Nanobody mutations against the BAG domain of Arabidopsis BAG6

The target is the BAG domain of BAG family molecular chaperone regulator 6 from Arabidopsis thaliana.

Target sequence: EIATVREQMGDVKKRIEALEASTDQHIEEKEIVVNGELVMNLLLKLDAVEGLHPSIREFRKALATELSSIQDKLDSLK

Starting nanobody, numbered sequentially along its chain: ELQLVESGGGLVQAGGSLTVSCAASGFTLRNFLPGWSRQAPGKERELVAMIALLGTITYADTVEGRFTISRDNAKNTLYLQMNSLKPEDTAMYYCVAALVRVSGSLLYFEPYWGQGTQVTVSG

Backbone model:
């Protein structure tokens, strides 16, 4: 579902931004794990995309860059 | 009905600046992957600039530092500010917006294109 992909990425990014902004809050490990699984599932689906028109290939790369950046931030909170 | 309408093209001297616009109707641009492509005579269409789903911006190497893509969600409009224009930038500039869909275990990209606006750089 179109709204689902955008919503999932947006929700994870907002959560990370809130966590990074809070210097006194404890971060629950299971929250990090759940968000990491969501990002990994999207990366796997994106890796399965095939036969892209040249004009769309760069959109795929940009989306992959956003997902990887989110994953890196999650990894830094572990 | 989804439509993308470009405007603002024209003739400009080398070194000059120009802004092209893309008005979207029938959908909300912020929910798509928007970008600009261009096609020069005898050349393949190339992506020039894009905004990813969460705002990451990417430029083609040939325009980085000279072009700026931006989006006004209130006006549902995409812009491309072109500075330090070169004759090599002469092309038909197309607005594109790609919808990201999920079907089962796969992601799909569905592109929608505008009609194009001509930018001609002389000198």

All structures and binding outcomes here are computed, not measured.

The starting nanobody is our first baseline. F109Y adds a hydroxyl to its CDR3 residue Phe109, which lies against target Leu46, Val49, Leu52, Phe59 and Arg60. Were the binder to take on F109Y, the predicted result would be weaker binding. The mutant cannot be placed reliably, but this largely nonpolar patch plausibly resists burying a hydroxyl.

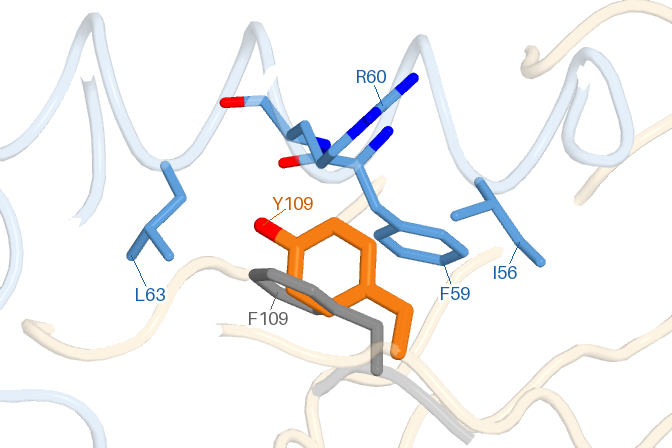
F109Y, with the old binder overlaid on the new pose, shows the old side chain in gray, the new in orange, and target Ile56, Phe59, Arg60 and Leu63 in blue. Each close-up shows one of several predicted models, with close polar atoms joined by dashes; the discussion ignores those that don't recur across predictions.

L33I reshapes a CDR1 leucine that touches target Phe59. For this binder, the mutation is predicted to be neutral. Ile33 still meets Phe59, so either aliphatic shape apparently serves. The baseline keeps leucine.

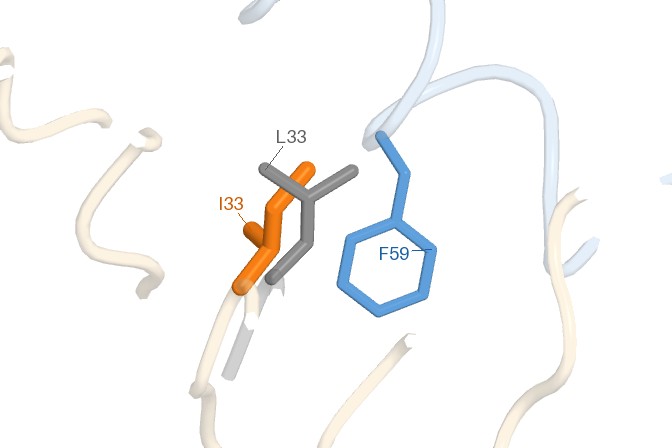
L33I beside target Phe59.

V102H replaces a CDR3 valine that grazes target Glu1 and Val5. With V102H, the modelled association seems to deteriorate. No dependable pose emerges, so contacts cannot explain the loss. Valine stays.

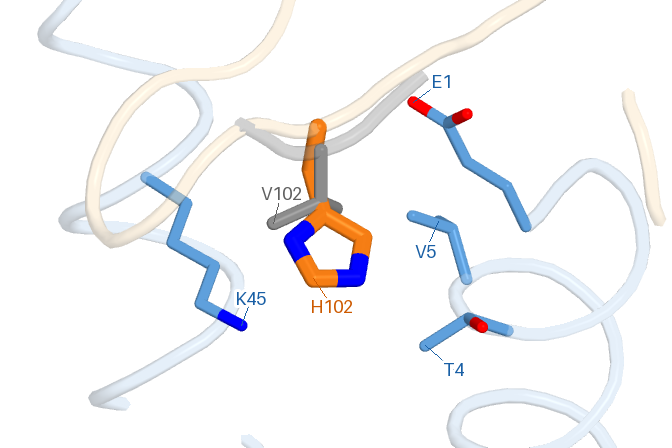
V102H with target Glu1, Thr4, Val5 and Lys45.

L33G/L107I/Y108S alters CDR1 and CDR3 together. Binder Leu33 touches target Phe59, binder Leu107 touches target Lys45 and Leu46, and binder Tyr108 has no consistent partner. By prediction, this variant probably binds worse, and it is dropped. Its placement is uncertain. Stripping away two large side chains could cost packing or loop support, but no single mutation can be blamed.

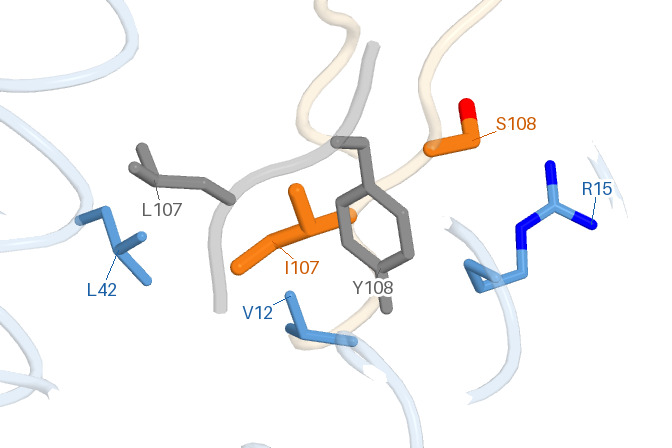
L107I and Y108S with target Val12, Arg15 and Leu42, the old binder overlaid on the new pose.

N31D puts a negative charge on a CDR1 residue that brushes target Arg6. The binder with N31D is predicted to outbind the baseline, and replaces it. Asp31 only skims target Ile2 and Arg6, so attraction to the positive arginine is a likelier cause than packing.

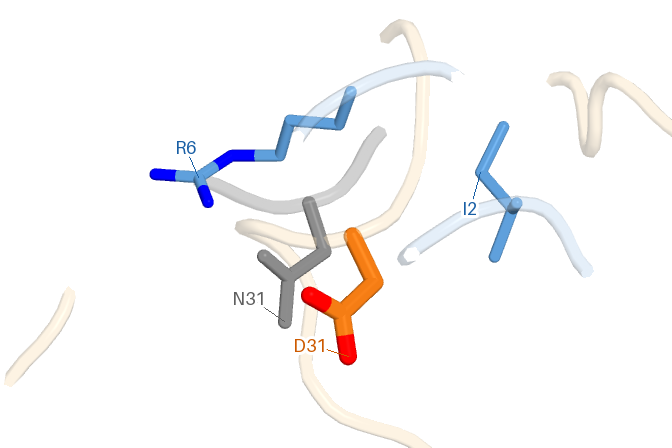
N31D with target Ile2 and Arg6.

R30E/R101L/V102A changes CDR1 Arg30, which presses against the like-charged target Arg6, and two CDR3 residues: Arg101, without a steady partner, and Val102, now grazing target Val5 and Lys45. Think of the trio as neutral for predicted binding. Binder Glu30 and Asp31 form salt bridges with target Arg6, binder Leu101 meets target Ile2 and Thr4, and binder Ala102 hydrogen-bonds to target Ala3, backbone to backbone. These contacts bring no evident net benefit, and the trio is not kept.

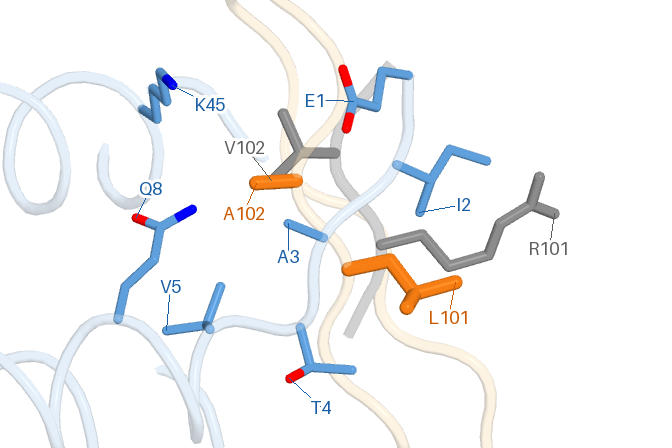
V102A and R101L with target Glu1 through Val5, Gln8 and Lys45.

A98V enlarges a CDR3 alanine resting on target Phe59. Were the binder to adopt A98V, the expected result would be better binding. Val98 has the same partner, and its extra carbons probably fill space beside the ring. The baseline now carries N31D/A98V.

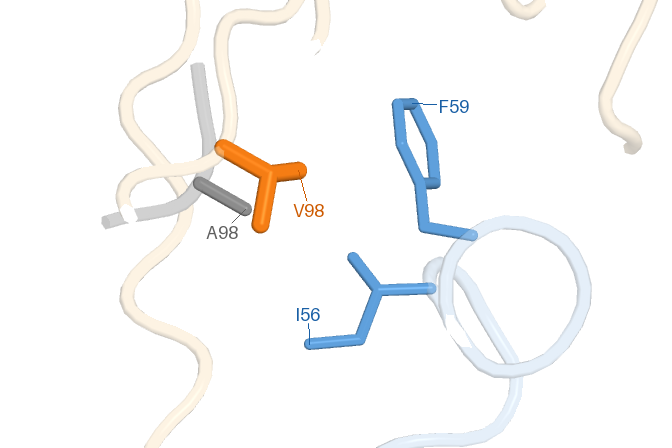
A98V with target Ile56 and Phe59.

R30S shortens the CDR1 arginine that lies against target Arg6 and shares a backbone hydrogen bond with it. For this binder, R30S is computed to be neutral. Ser30 keeps the bond and removes the like-charge pairing, suggesting that repulsion costs little or that lost packing offsets the relief. The baseline stands.

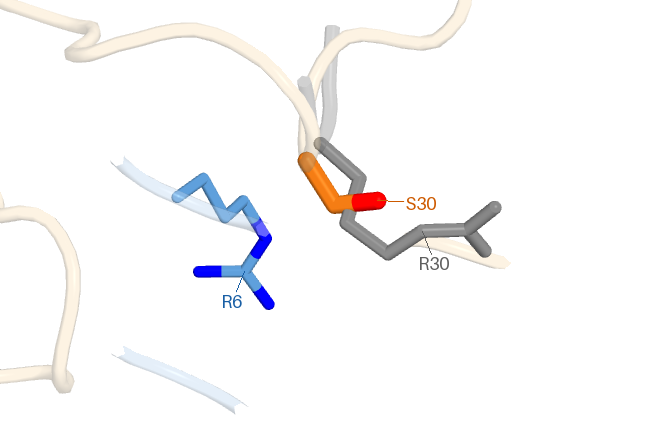
R30S beside target Arg6.

M50I puts a branched residue in CDR2, where methionine touches target Phe59 and Ala62. With M50I, the modelled association seems to hold. Ile50 keeps both partners and adds target Glu58, so a similarly sized hydrophobic residue appears sufficient. Methionine stays.

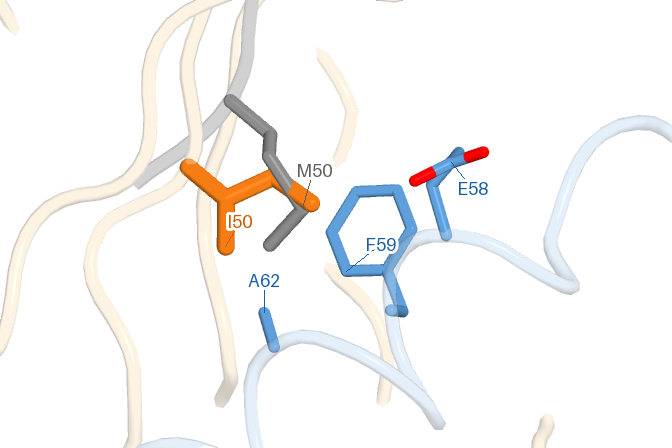
M50I with target Glu58, Phe59 and Ala62.

L33Y swaps the CDR1 leucine on target Phe59 for an aromatic residue. This variant probably binds about equally, according to prediction. Tyr33 keeps that contact, reaches target Leu63 and hydrogen-bonds to target Glu66, while binder Thr56 loses a hydrogen bond to that glutamate. The exchange may cancel out, and leucine remains.

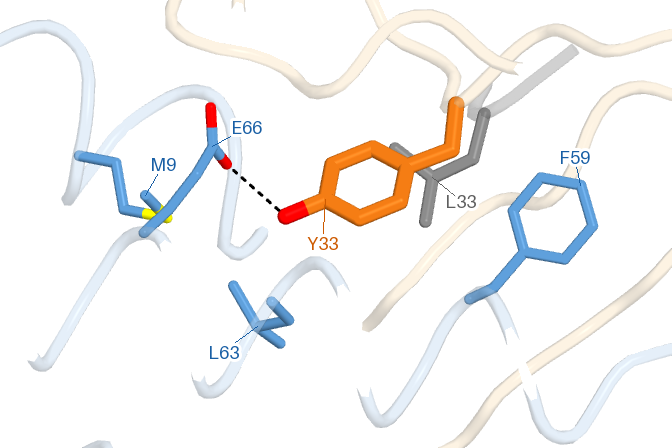
L33Y with target Met9, Phe59, Leu63 and Glu66.

L107I, now alone, changes the CDR3 leucine against target Lys45 and Leu46. The mutant is predicted to match the baseline and is not retained. Ile107 holds both contacts and adds target Val49. This tolerance hints that the earlier triple's loss involves L33G or Y108S, although the baseline has since changed.

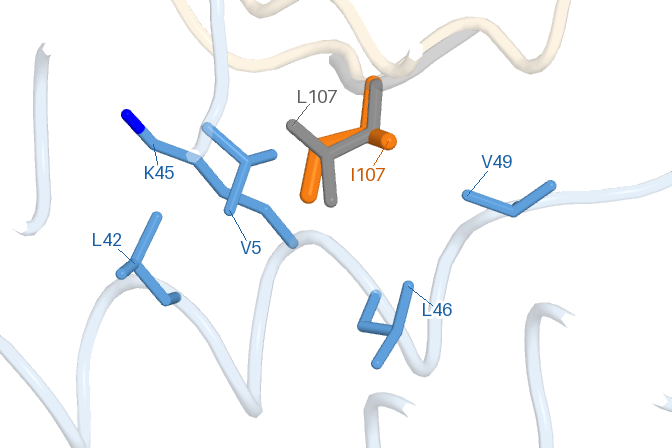
L107I with target Val5, Leu42, Lys45, Leu46 and Val49.

S105W greatly enlarges a CDR3 serine that just reaches target Lys45. Think of S105W as neutral for computed binding. Trp105 lies against that lysine, perhaps too exposed for its bulk to pay off. The baseline keeps serine.

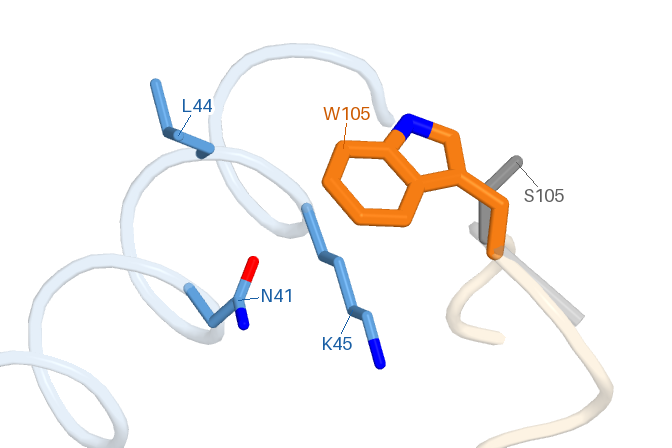
S105W with target Asn41, Leu44 and Lys45.

V96I adds a carbon to a CDR3 valine touching target Phe59. Were the binder to take on V96I, the predicted result would be reduced binding. Ile96 still touches the ring, but binder Phe109 no longer does, suggesting that the larger residue crowds out a neighbor. Valine stays.

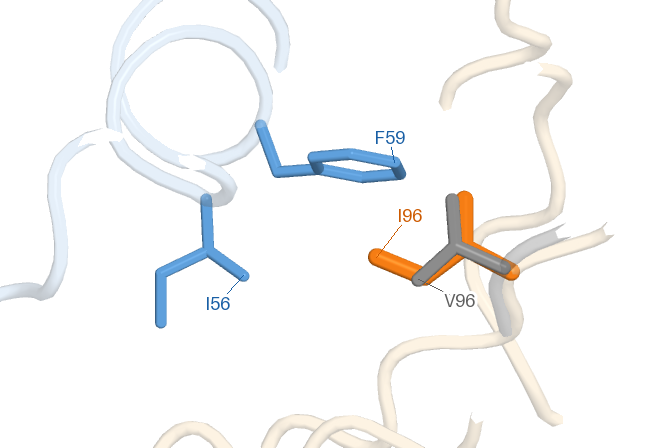
V96I with target Ile56 and Phe59.

L99R puts a positive charge in place of a CDR3 leucine that has no lasting target contact in this baseline. For this binder, L99R is expected to hinder binding, and it is dropped. Arg99 finds no steady partner either. Binder Ala52 loses target Glu66, and binder Leu53 trades target Val5 and Met9 for Ile2, so the harm may be indirect, through shifted loops.

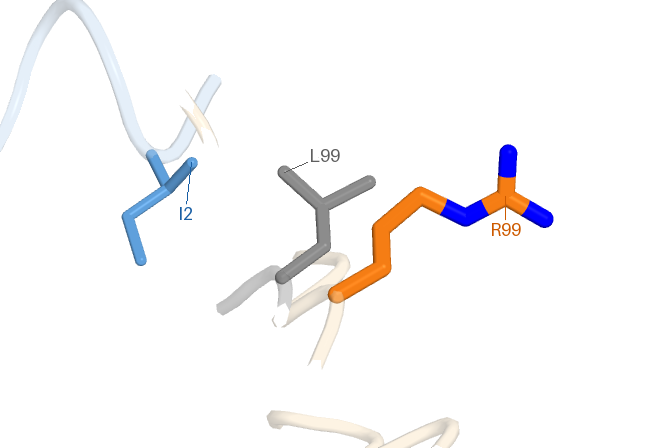
L99R with target Ile2.

R30S/L53F/R101L spans all three CDRs. Binder Arg30 lies against target Arg6, and binder Arg101 grazes target Glu1. In CDR2, Leu53 touches target Val5, Arg6, Met9 and Leu63, with a backbone hydrogen bond to Glu66. With these mutations, the modelled association seems to improve greatly, and all three join the baseline. Phe53 keeps the leucine's partners and adds a backbone hydrogen bond to target Arg6, to which binder Ser30 stays bonded. Binder Leu101 meets target Ile2 and Thr4. Fuller packing by the phenyl ring is a plausible cause, since R30S alone and the earlier trio containing R101L are neutral, but no mutant isolates L53F.

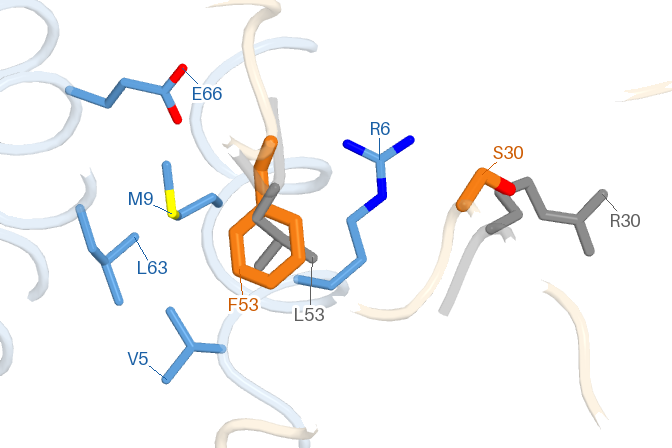
L53F and R30S with target Val5, Arg6, Met9, Leu63 and Glu66.

A52L enlarges a CDR2 alanine set against target Glu66. By prediction, this variant probably binds far worse, and it is dropped. The new leucine touches target Ala62 and Glu66, but binder Gly55 and Thr56 lose their backbone hydrogen bonds to that glutamate, and binder Ser30 loses its bond to target Arg6. The added bulk likely pries the loop away.

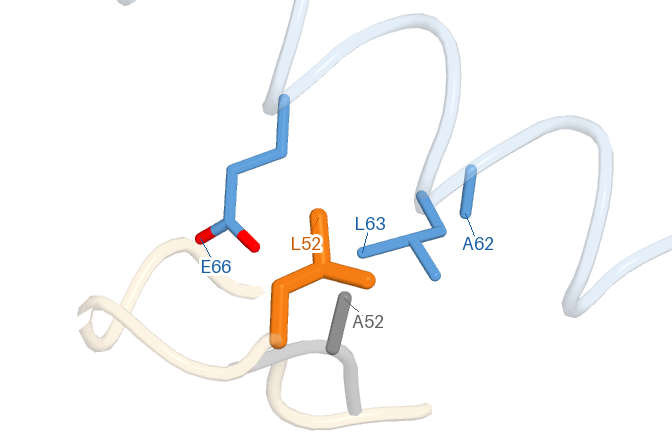
A52L with target Ala62, Leu63 and Glu66.

The best design carries R30S/N31D/L53F/A98V/R101L. Its interface is modelled with confidence, and it is predicted to bind far better than the start.

Final sequence: ELQLVESGGGLVQAGGSLTVSCAASGFTLSDFLPGWSRQAPGKERELVAMIAFLGTITYADTVEGRFTISRDNAKNTLYLQMNSLKPEDTAMYYCVAVLVLVSGSLLYFEPYWGQGTQVTVSG

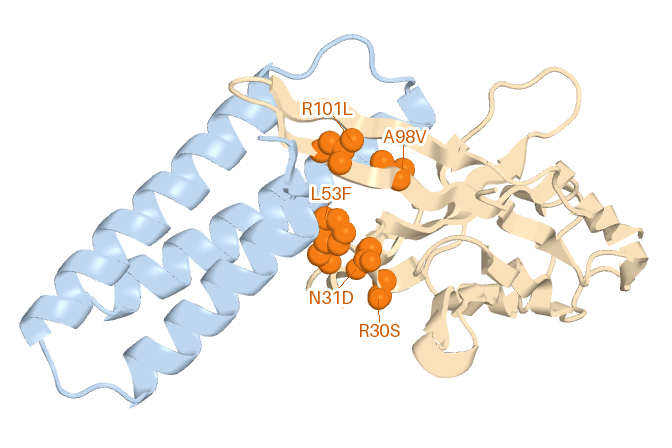
The final complex, with the target pale blue, the binder pale orange and side chains that differ from the start as orange spheres.

The predictions favor a closely fitted hydrophobic cluster around target Phe59, built from binder positions 33, 47, 50, 96, 98 and 109. Valine is preferred at 96 and 98, and phenylalanine at 109. Position 33 accepts leucine, isoleucine or tyrosine, and 50 accepts methionine or isoleucine. Nearby, either leucine or isoleucine at binder position 107 covers target Lys45 and Leu46.

They also favor a CDR2 backbone that hydrogen-bonds to target Glu66, with a small alanine at binder position 52. Toward the target's N-terminus, they favor a binder with aspartate at 31 and, as a set, serine at 30, phenylalanine at 53 and leucine at 101.

The binder changes they disfavor are bulk at 52 above all, then isoleucine at 96, arginine at 99, histidine at 102, a hydroxyl at 109, and the L33G/L107I/Y108S combination. Extra contacts alone often leave predicted binding unchanged, so weigh what a new side chain gains against what its neighbors lose.